The site on this polymerase nucleotidyl transferase domain-containing protein, from an unclassified Arcobacter, mixes aromatic and aliphatic side chains with acidic residues and polar loops. A binder must cover the greasy surface without burying charged or hydrogen-bonding groups unpartnered. All structures here were modelled, and every verdict on binding is a prediction from a computed interface, not a measurement.

Target sequence: MEKELLNKIKIEKQKLLEDGFKIIGVFGSYATNTQTKDSDIDLLYDIEPTFVKKYAGFEAFSRLSEIKESLQKSLNLKVDISTIDNNSTTFKKYALKDVVYV

Starting minibinder, 93 residues: MSFAEELAERLEKLKDNPEFRELVEELREAVEEFERIYGEDDSPEMRRQREESFALMDFVIEKARSDDPEKREAARKALRTALLIMRVYIRMQ

A model of the two together, with the target as the first chain:
Amino acid sequence: MEKELLNKIKIEKQKLLEDGFKIIGVFGSYATNTQTKDSDIDLLYDIEPTFVKKYAGFEAFSRLSEIKESLQKSLNLKVDISTIDNNSTTFKKYALKDVVYV
Amino acid sequence: MSFAEELAERLEKLKDNPEFRELVEELREAVEEFERIYGEDDSPEMRRQREESFALMDFVIEKARSDDPEKREAARKALRTALLIMRVYIRMQ
Repeated sequence: MEKELLNKIKIEKQKLLEDGFKIIGVFGSYATNTQTKDSDIDLLYDIEPTFVKKYAGFEAFSRLSEIKESLQKSLNLKVDISTIDNNSTTFKKYALKDVVYV
Repeated sequence: MSFAEELAERLEKLKDNPEFRELVEELREAVEEFERIYGEDDSPEMRRQREESFALMDFVIEKARSDDPEKREAARKALRTALLIMRVYIRMQ
């Protein structure tokens, strides 16, 4: 994965931790270097207790949407965010196998 | 009726929808665990959270039953987000 992109993601990770939004890593085509020009970057995330203490109910949903949009602007890429807390067999097999942790 | 029973009744409306089957099962498990941990928490914040969960579920079920695939995808993402939030509360114990 491109060094400059990885550095941008690390910067965003530090900024978003203040909200309790924790970027875990990159998965999907960007993690395996199989991305095309039209590929979304797939970011794996978790939420810390500070997030749910700051953003309750509907505010939590609004804040996650704002974070996704902010990441798209900052990275200049279409972004898809996925929670690490997903028990789908397909997700575990493909997403967690090749994670580039940040 | 308890919080868990109220949500379970709403989730039942999606039982015959294969797009949501696995997610509904995860939600039922999380809702039961959340109720076990927080069922006696009667703080104003927790009361608000419960009320908003009912409203969210009703809104999401409407979208999950839509013939518009983008509405169904939005519903799926909203349910996954709700599951994550509940699991954060569960691990805060």

Each mutant was made from, and compared with, the best design up to that point, called the template. All changes were in the binder.

## Mutant 1

Combining p.Ala78Gly with p.Leu84Phe was predicted to be damaging. In helix 4, Leu84 had rested on target strand residues Tyr45, Ile47 and Thr83. Phe84 left Tyr45 and extended to target Asp46, Ile84 and Asp85, perhaps placing its ring in too polar a setting. Residue 78 only grazed target Phe61 in either form.

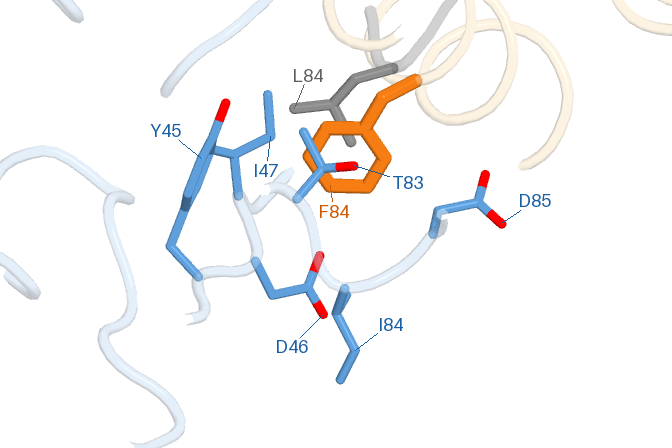
Binder p.Leu84Phe (old side chain gray, new orange) with target Tyr45, Ile47, Thr83 and Asp85 (blue). Only one of the repeated predictions is pictured each time, with dashes for its possible hydrogen bonds; the text counts only contacts that most of the models share.

## Mutant 2

The prediction for p.Arg80His with p.Met92Leu was also damaging. Leu92 kept the methionine's contact with target Pro49, whereas His80 traded target Thr83 for Asn86. Arginine's reach may have mattered, although the changes were not separated.

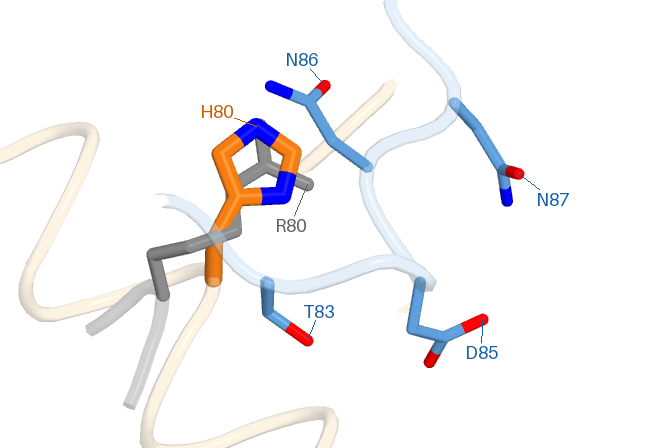
Binder p.Arg80His with target Thr83, Asp85 and Asn86.

## Mutant 3

Together, p.Glu22Asp and p.Leu56Met were predicted to be tolerated, with no clear gain. In helix 3, Met56 lay against target Phe58 and Phe61 as leucine had, consistent with their similar nonpolar character. Asp22 lost only a marginal contact with the target's Asn87 loop.

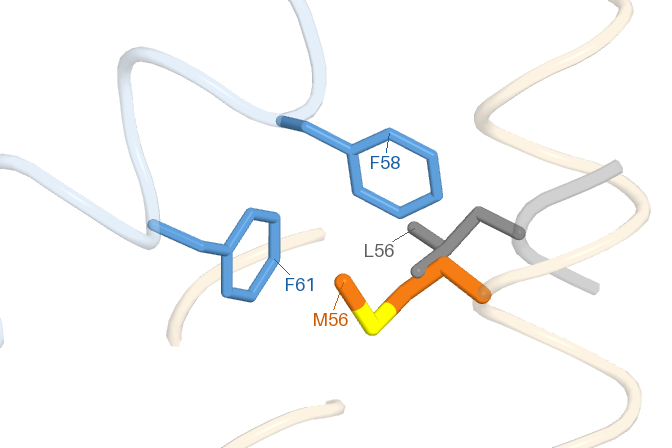
Binder p.Leu56Met with target Phe58 and Phe61.

## Mutant 4

Introducing p.Glu22Leu and p.Leu84Trp was predicted to be damaging. Leu22 made no lasting contact. Trp84, like phenylalanine, left target Tyr45 and spread toward Asp46 and Asp85, while binder Arg80 lost target Thr83 and binder Ile85 lost target Phe61. A large ring seemed to displace its neighbours.

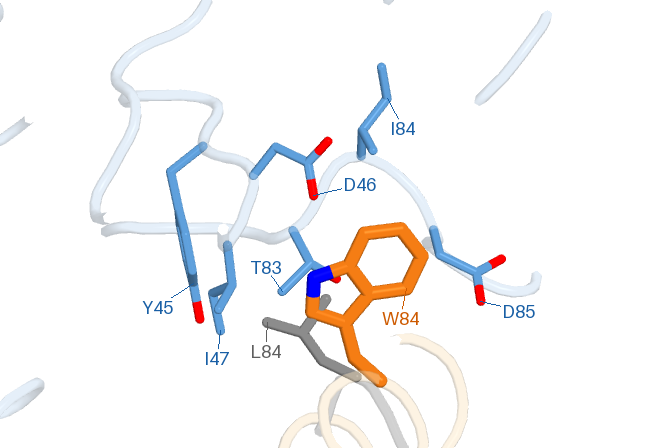
Binder p.Leu84Trp with target Tyr45, Asp46, Ile47 and Asp85.

## Mutant 5

The pair p.Glu45Phe and p.Thr81Asn was predicted to be severely damaging. Phe45 reached target Lys53 and Ala56, which glutamate had not. Asn81 hydrogen-bonded to target Tyr45 and touched Leu64, but gave up threonine's packing on target Phe61. Replacing a methyl-bearing side chain with an amide beside that ring may have outweighed the new contacts.

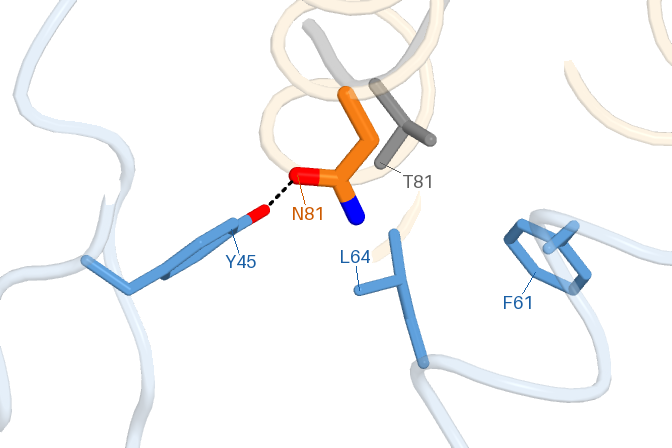
Binder p.Thr81Asn with target Tyr45, Phe61 and Leu64.

## Mutant 6

With p.Glu22Ser and p.Glu45Lys, the predicted effect was advantageous, and this mutant became the template. Ser22 stayed off the target. Lys45, unlike glutamate, lay along target Lys53 and Ala56 and hydrogen-bonded to the backbone of target Val52, a job suited to a long chain ending in a donor. Binder Arg48 also gained a salt bridge to target Glu59, and binder Tyr89 a hydrogen bond to the target Val52 backbone.

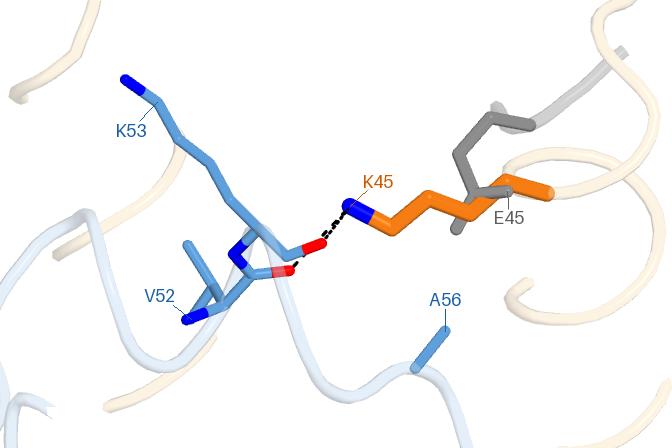
Binder p.Glu45Lys with target Val52, Lys53 and Ala56.

## Mutant 7

Pairing p.Arg48Asn with p.Val88Ile was predicted to be strongly damaging. Short, neutral Asn48 lost the salt bridge to target Glu59, and binder Lys45 and Gln49 lost their hydrogen bonds to the target backbone. Ile88 kept valine's contacts with target Ile47 and Val52, making the lost charge the likelier cause, though crowding was not excluded.

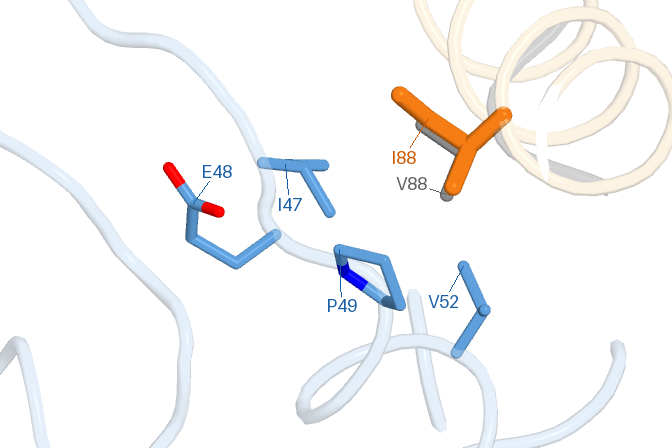
Binder p.Val88Ile with target Ile47, Pro49 and Val52.

## Mutant 8

The changes p.Arg87Ala and p.Val88Pro were predicted to be severely damaging, and no reliable bound arrangement emerged. Arg87 had formed a salt bridge with target Asp85, and Val88 had covered target Ile47 and Val52. Alanine cannot pair with a charge, and proline probably disturbed helix 4.

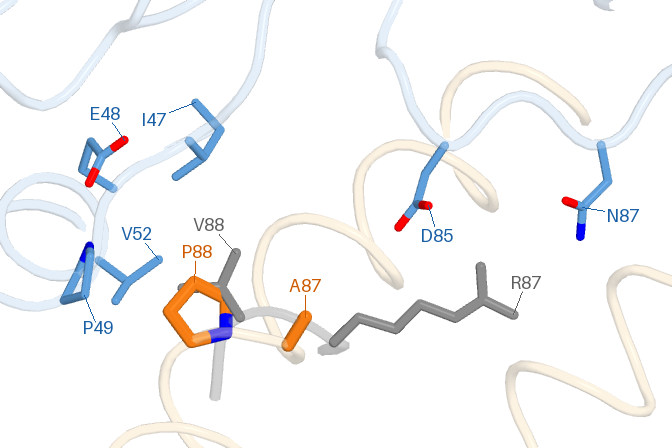
Binder p.Arg87Ala and p.Val88Pro with target Ile47, Val52 and Asp85.

## Mutant 9

The reversion p.Lys45Glu, made with p.Arg80Lys, was predicted to be damaging. Glu45 lost lysine's hold on target Val52, Lys53 and Ala56, and Lys80 lost arginine's on target Thr83 and Asn86. Positive charge alone apparently could not replace the flat guanidinium group, although either loss could explain the result.

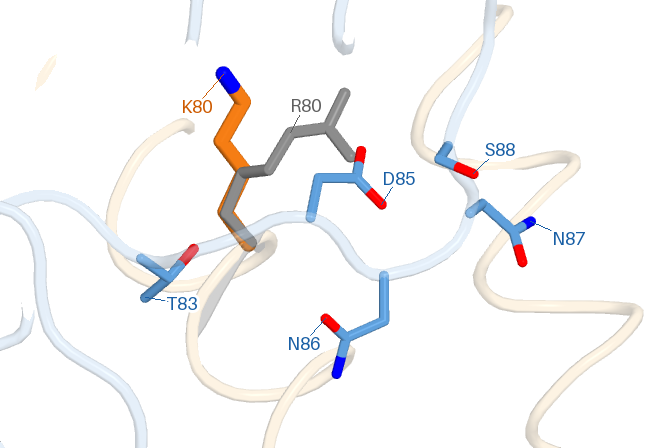
Binder p.Arg80Lys with target Thr83, Asp85 and Asn86.

## Mutant 10

For p.Lys77Arg with p.Leu84Val, the prediction was neutral: the pair was tolerated but not adopted. Arg77 preserved the salt bridge to target Asp80 and added a hydrogen bond to the target Ile81 backbone. Val84 left target Tyr45, kept Ile47 and touched Thr83 and Asp85.

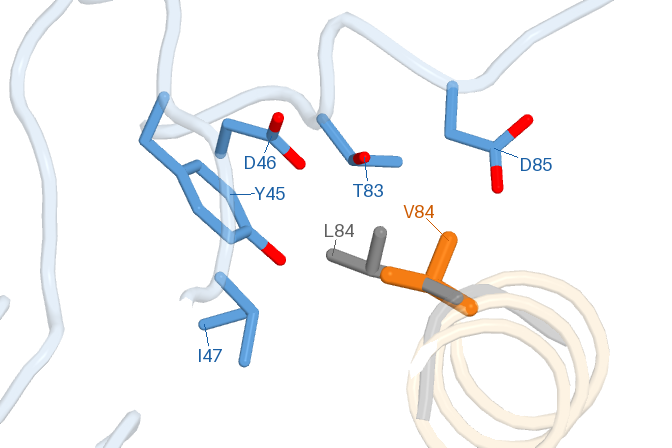
Binder p.Leu84Val with target Tyr45, Ile47 and Thr83.

## Mutant 11

The combination of p.Leu83Val and p.Leu84Gly was predicted to be tolerated, leaving the template in place. Residue 83 merely brushed target Asp85 before and after. Gly84 gave up leucine's packing on target Tyr45 and Ile47 without evident cost, suggesting that excess bulk mattered more here than an empty space.

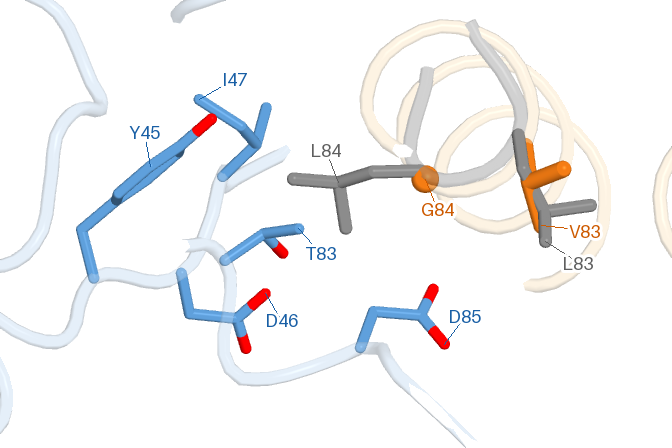
Binder p.Leu83Val and p.Leu84Gly with target Tyr45, Ile47 and Asp85.

## Mutant 12

Making both p.Glu26Tyr and p.Leu56Tyr was predicted to be damaging. In helix 2, Tyr26 still touched target Asn87 but lost glutamate's hydrogen bond to it. Tyr56 remained on target Phe58 and Phe61, though its rigid ring may have fitted less well than leucine or methionine. Binder Arg80 shifted from target Thr83 and Asn86 to Asp85.

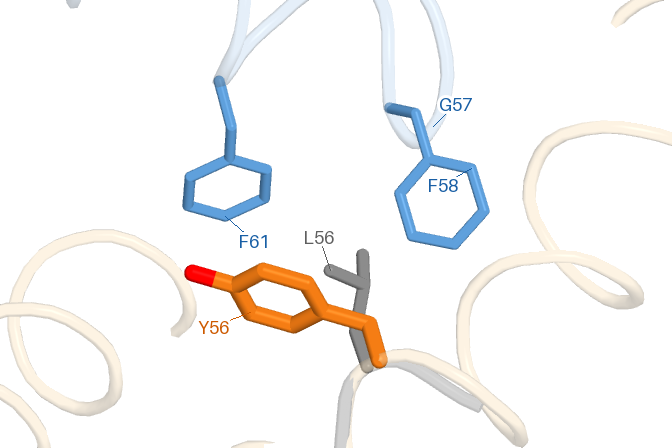
Binder p.Leu56Tyr with target Gly57, Phe58 and Phe61.

## Mutant 13

A damaging effect was predicted for p.Glu52Pro with p.Leu84Val. Pro52 touched target Phe58 but lost glutamate's hydrogen bond to its backbone and the contact with target Gly57. The salt bridge from binder Arg48 also disappeared. Val84 again left target Tyr45, but had been tolerated in mutant 10, so distortion of helix 3 by proline was the likelier cause.

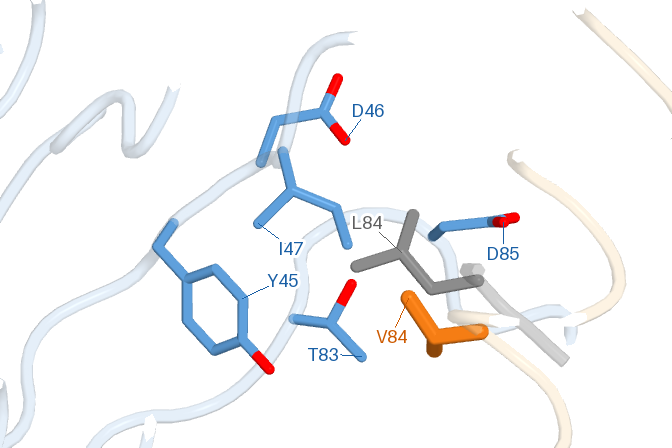
Binder p.Leu84Val with target Tyr45, Ile47 and Thr83.

## Mutant 14

The changes p.Gln49Tyr and p.Phe54Leu were predicted to be tolerated, without improving on the template. Tyr49 lost glutamine's hydrogen bond to the target Gly57 backbone, which therefore seemed dispensable. Neither form of residue 54 engaged the target consistently.

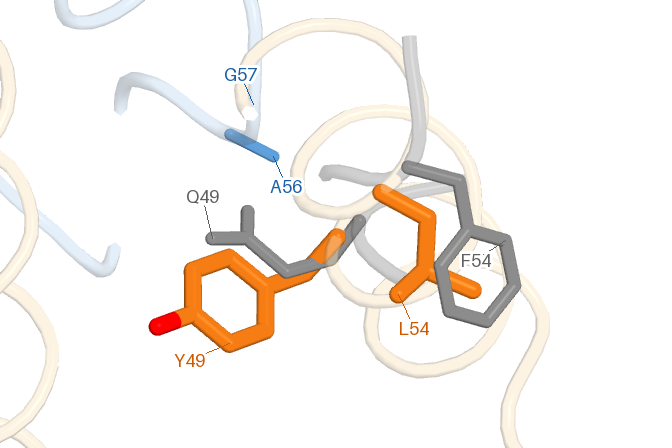
Binder p.Gln49Tyr and p.Phe54Leu with target Ala56 and Gly57.

## Mutant 15

Joining p.Ala78Gly to p.Ile85Thr was predicted to be advantageous, and both were carried forward. Ile85 had skimmed target Ile47, Val52, Ala60 and Phe61, whereas Thr85 settled on Val52. Gly78, like alanine, only grazed target Phe61. Binder Glu52 formed a main-chain hydrogen bond with target Phe58, though it now lay near the like-charged target Glu59, and binder Lys45 lost its hydrogen bond. The smaller side chains may have let the helices reseat.

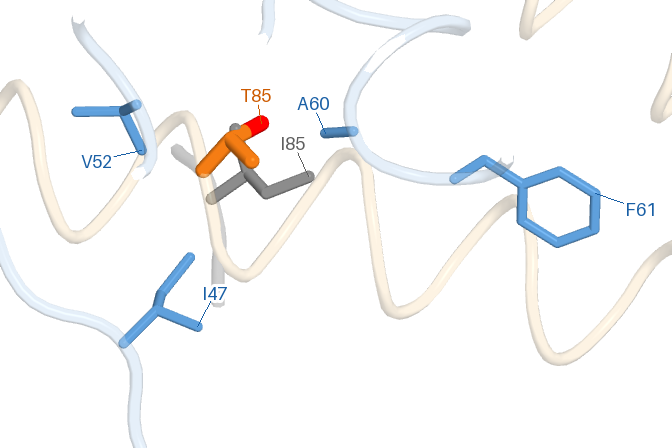
Binder p.Ile85Thr with target Ile47, Val52, Ala60 and Phe61.

## Mutant 16

Together, p.Glu52Asp and p.Tyr89Ala were predicted to be severely damaging. Asp52 lost glutamate's contacts along target Ala56 to Glu59, and Ala89 lost tyrosine's packing and hydrogen bond at target Val52. Binder Leu56 and Phe59 also left target Phe61. Both replacements were probably too short, but their shares were unresolved.

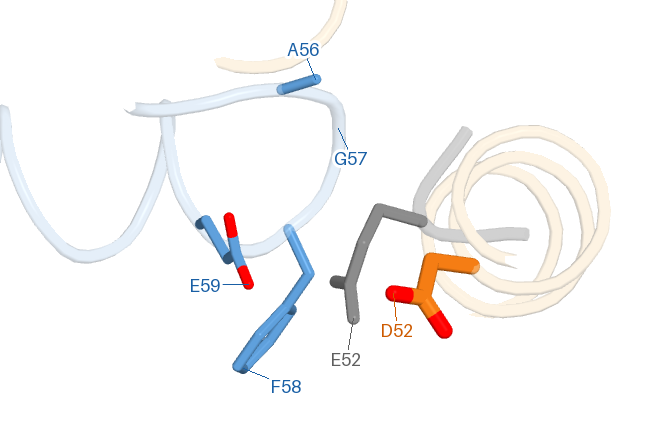
Binder p.Glu52Asp with target Ala56, Gly57, Phe58 and Glu59.

## Mutant 17

The pair p.Gln49Phe and p.Glu52Gln was predicted to be advantageous and became the template. Gln52 kept glutamate's packing and main-chain bond to target Phe58, and added a hydrogen bond to the target Glu59 backbone. Its neutral amide presumably relieved repulsion from that acid while preserving length. Phe49 stayed on target Ala56 but lost the bond to target Gly57, and its own contribution was not isolated.

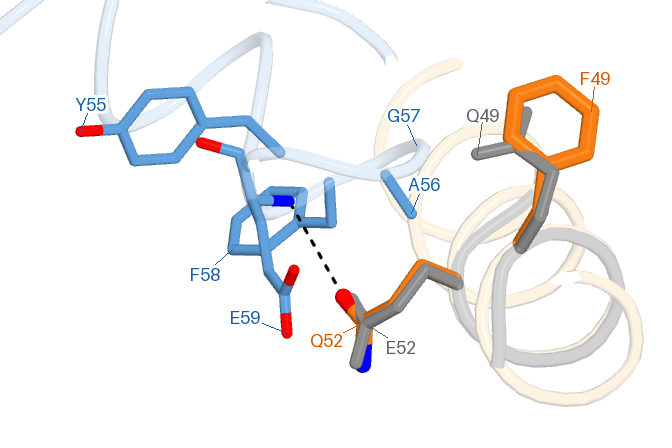
Binder p.Gln49Phe and p.Glu52Gln with target Ala56, Gly57, Phe58 and Glu59.

## Mutant 18

For p.Lys77Asp with p.Thr85Lys, the prediction was strongly damaging, and the binder could not be placed with confidence. Lys77 had paired with target Asp80, which aspartate would be expected to repel. Thr85 had rested on target Val52, in nonpolar surroundings probably ill suited to a long, charged lysine.

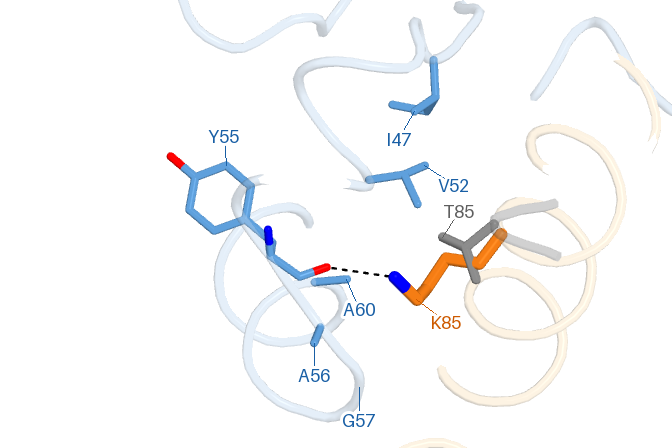
Binder p.Thr85Lys with target Ile47, Val52 and Ala60.

## Final design and site preferences

Mutant 17 was the best overall, with a confidently modelled interface and a large predicted advantage over the start. It carried p.Glu22Ser, p.Glu45Lys, p.Gln49Phe, p.Glu52Gln, p.Ala78Gly and p.Ile85Thr.

Final sequence: MSFAEELAERLEKLKDNPEFRSLVEELREAVEEFERIYGEDDSPKMRRFREQSFALMDFVIEKARSDDPEKREAARKGLRTALLTMRVYIRMQ

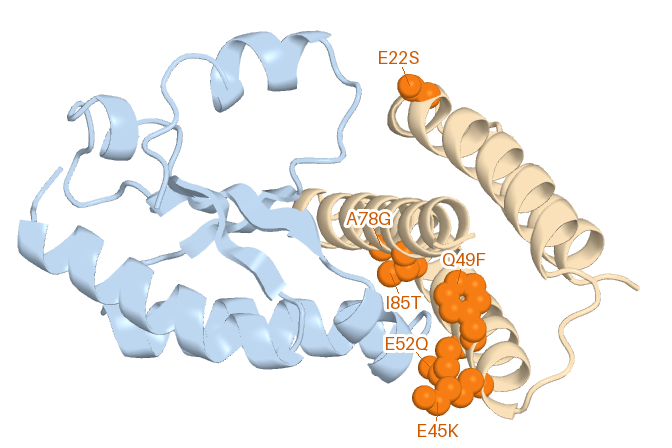
The final complex, with the target pale blue, the binder pale orange and side chains differing from the start as orange spheres.

Although changes came in pairs, the predictions favored a consistent chemistry. Binder helices 3 and 4 covered the nonpolar surface: Leu56 and Phe59 on target Phe58 and Phe61, Thr81 on target Phe61 and Leu64, compact Thr85 and Val88 on target Val52, and methionine at 92 on target Pro49. Binder position 84 accepted leucine or smaller residues.

Around this core, the predictions favored positive charges at binder positions 48, 77 and 87, facing target Glu59, Asp80 and Asp85, respectively. They also favored binder Arg80 and Glu26 hydrogen-bonding to target Asn86 and Asn87, and neutral Gln52 and Tyr89 bonding to exposed target backbone. Lysine at binder position 45 accompanied a gain, though it made no steady contact in the final model.

Features to avoid in the binder, on these predictions, were aromatic rings at 56 or 84, proline within the contact helices, shortened side chains at 48, 52, 80 or 89, asparagine at 81, lysine at 85, and acids facing the target's own acids.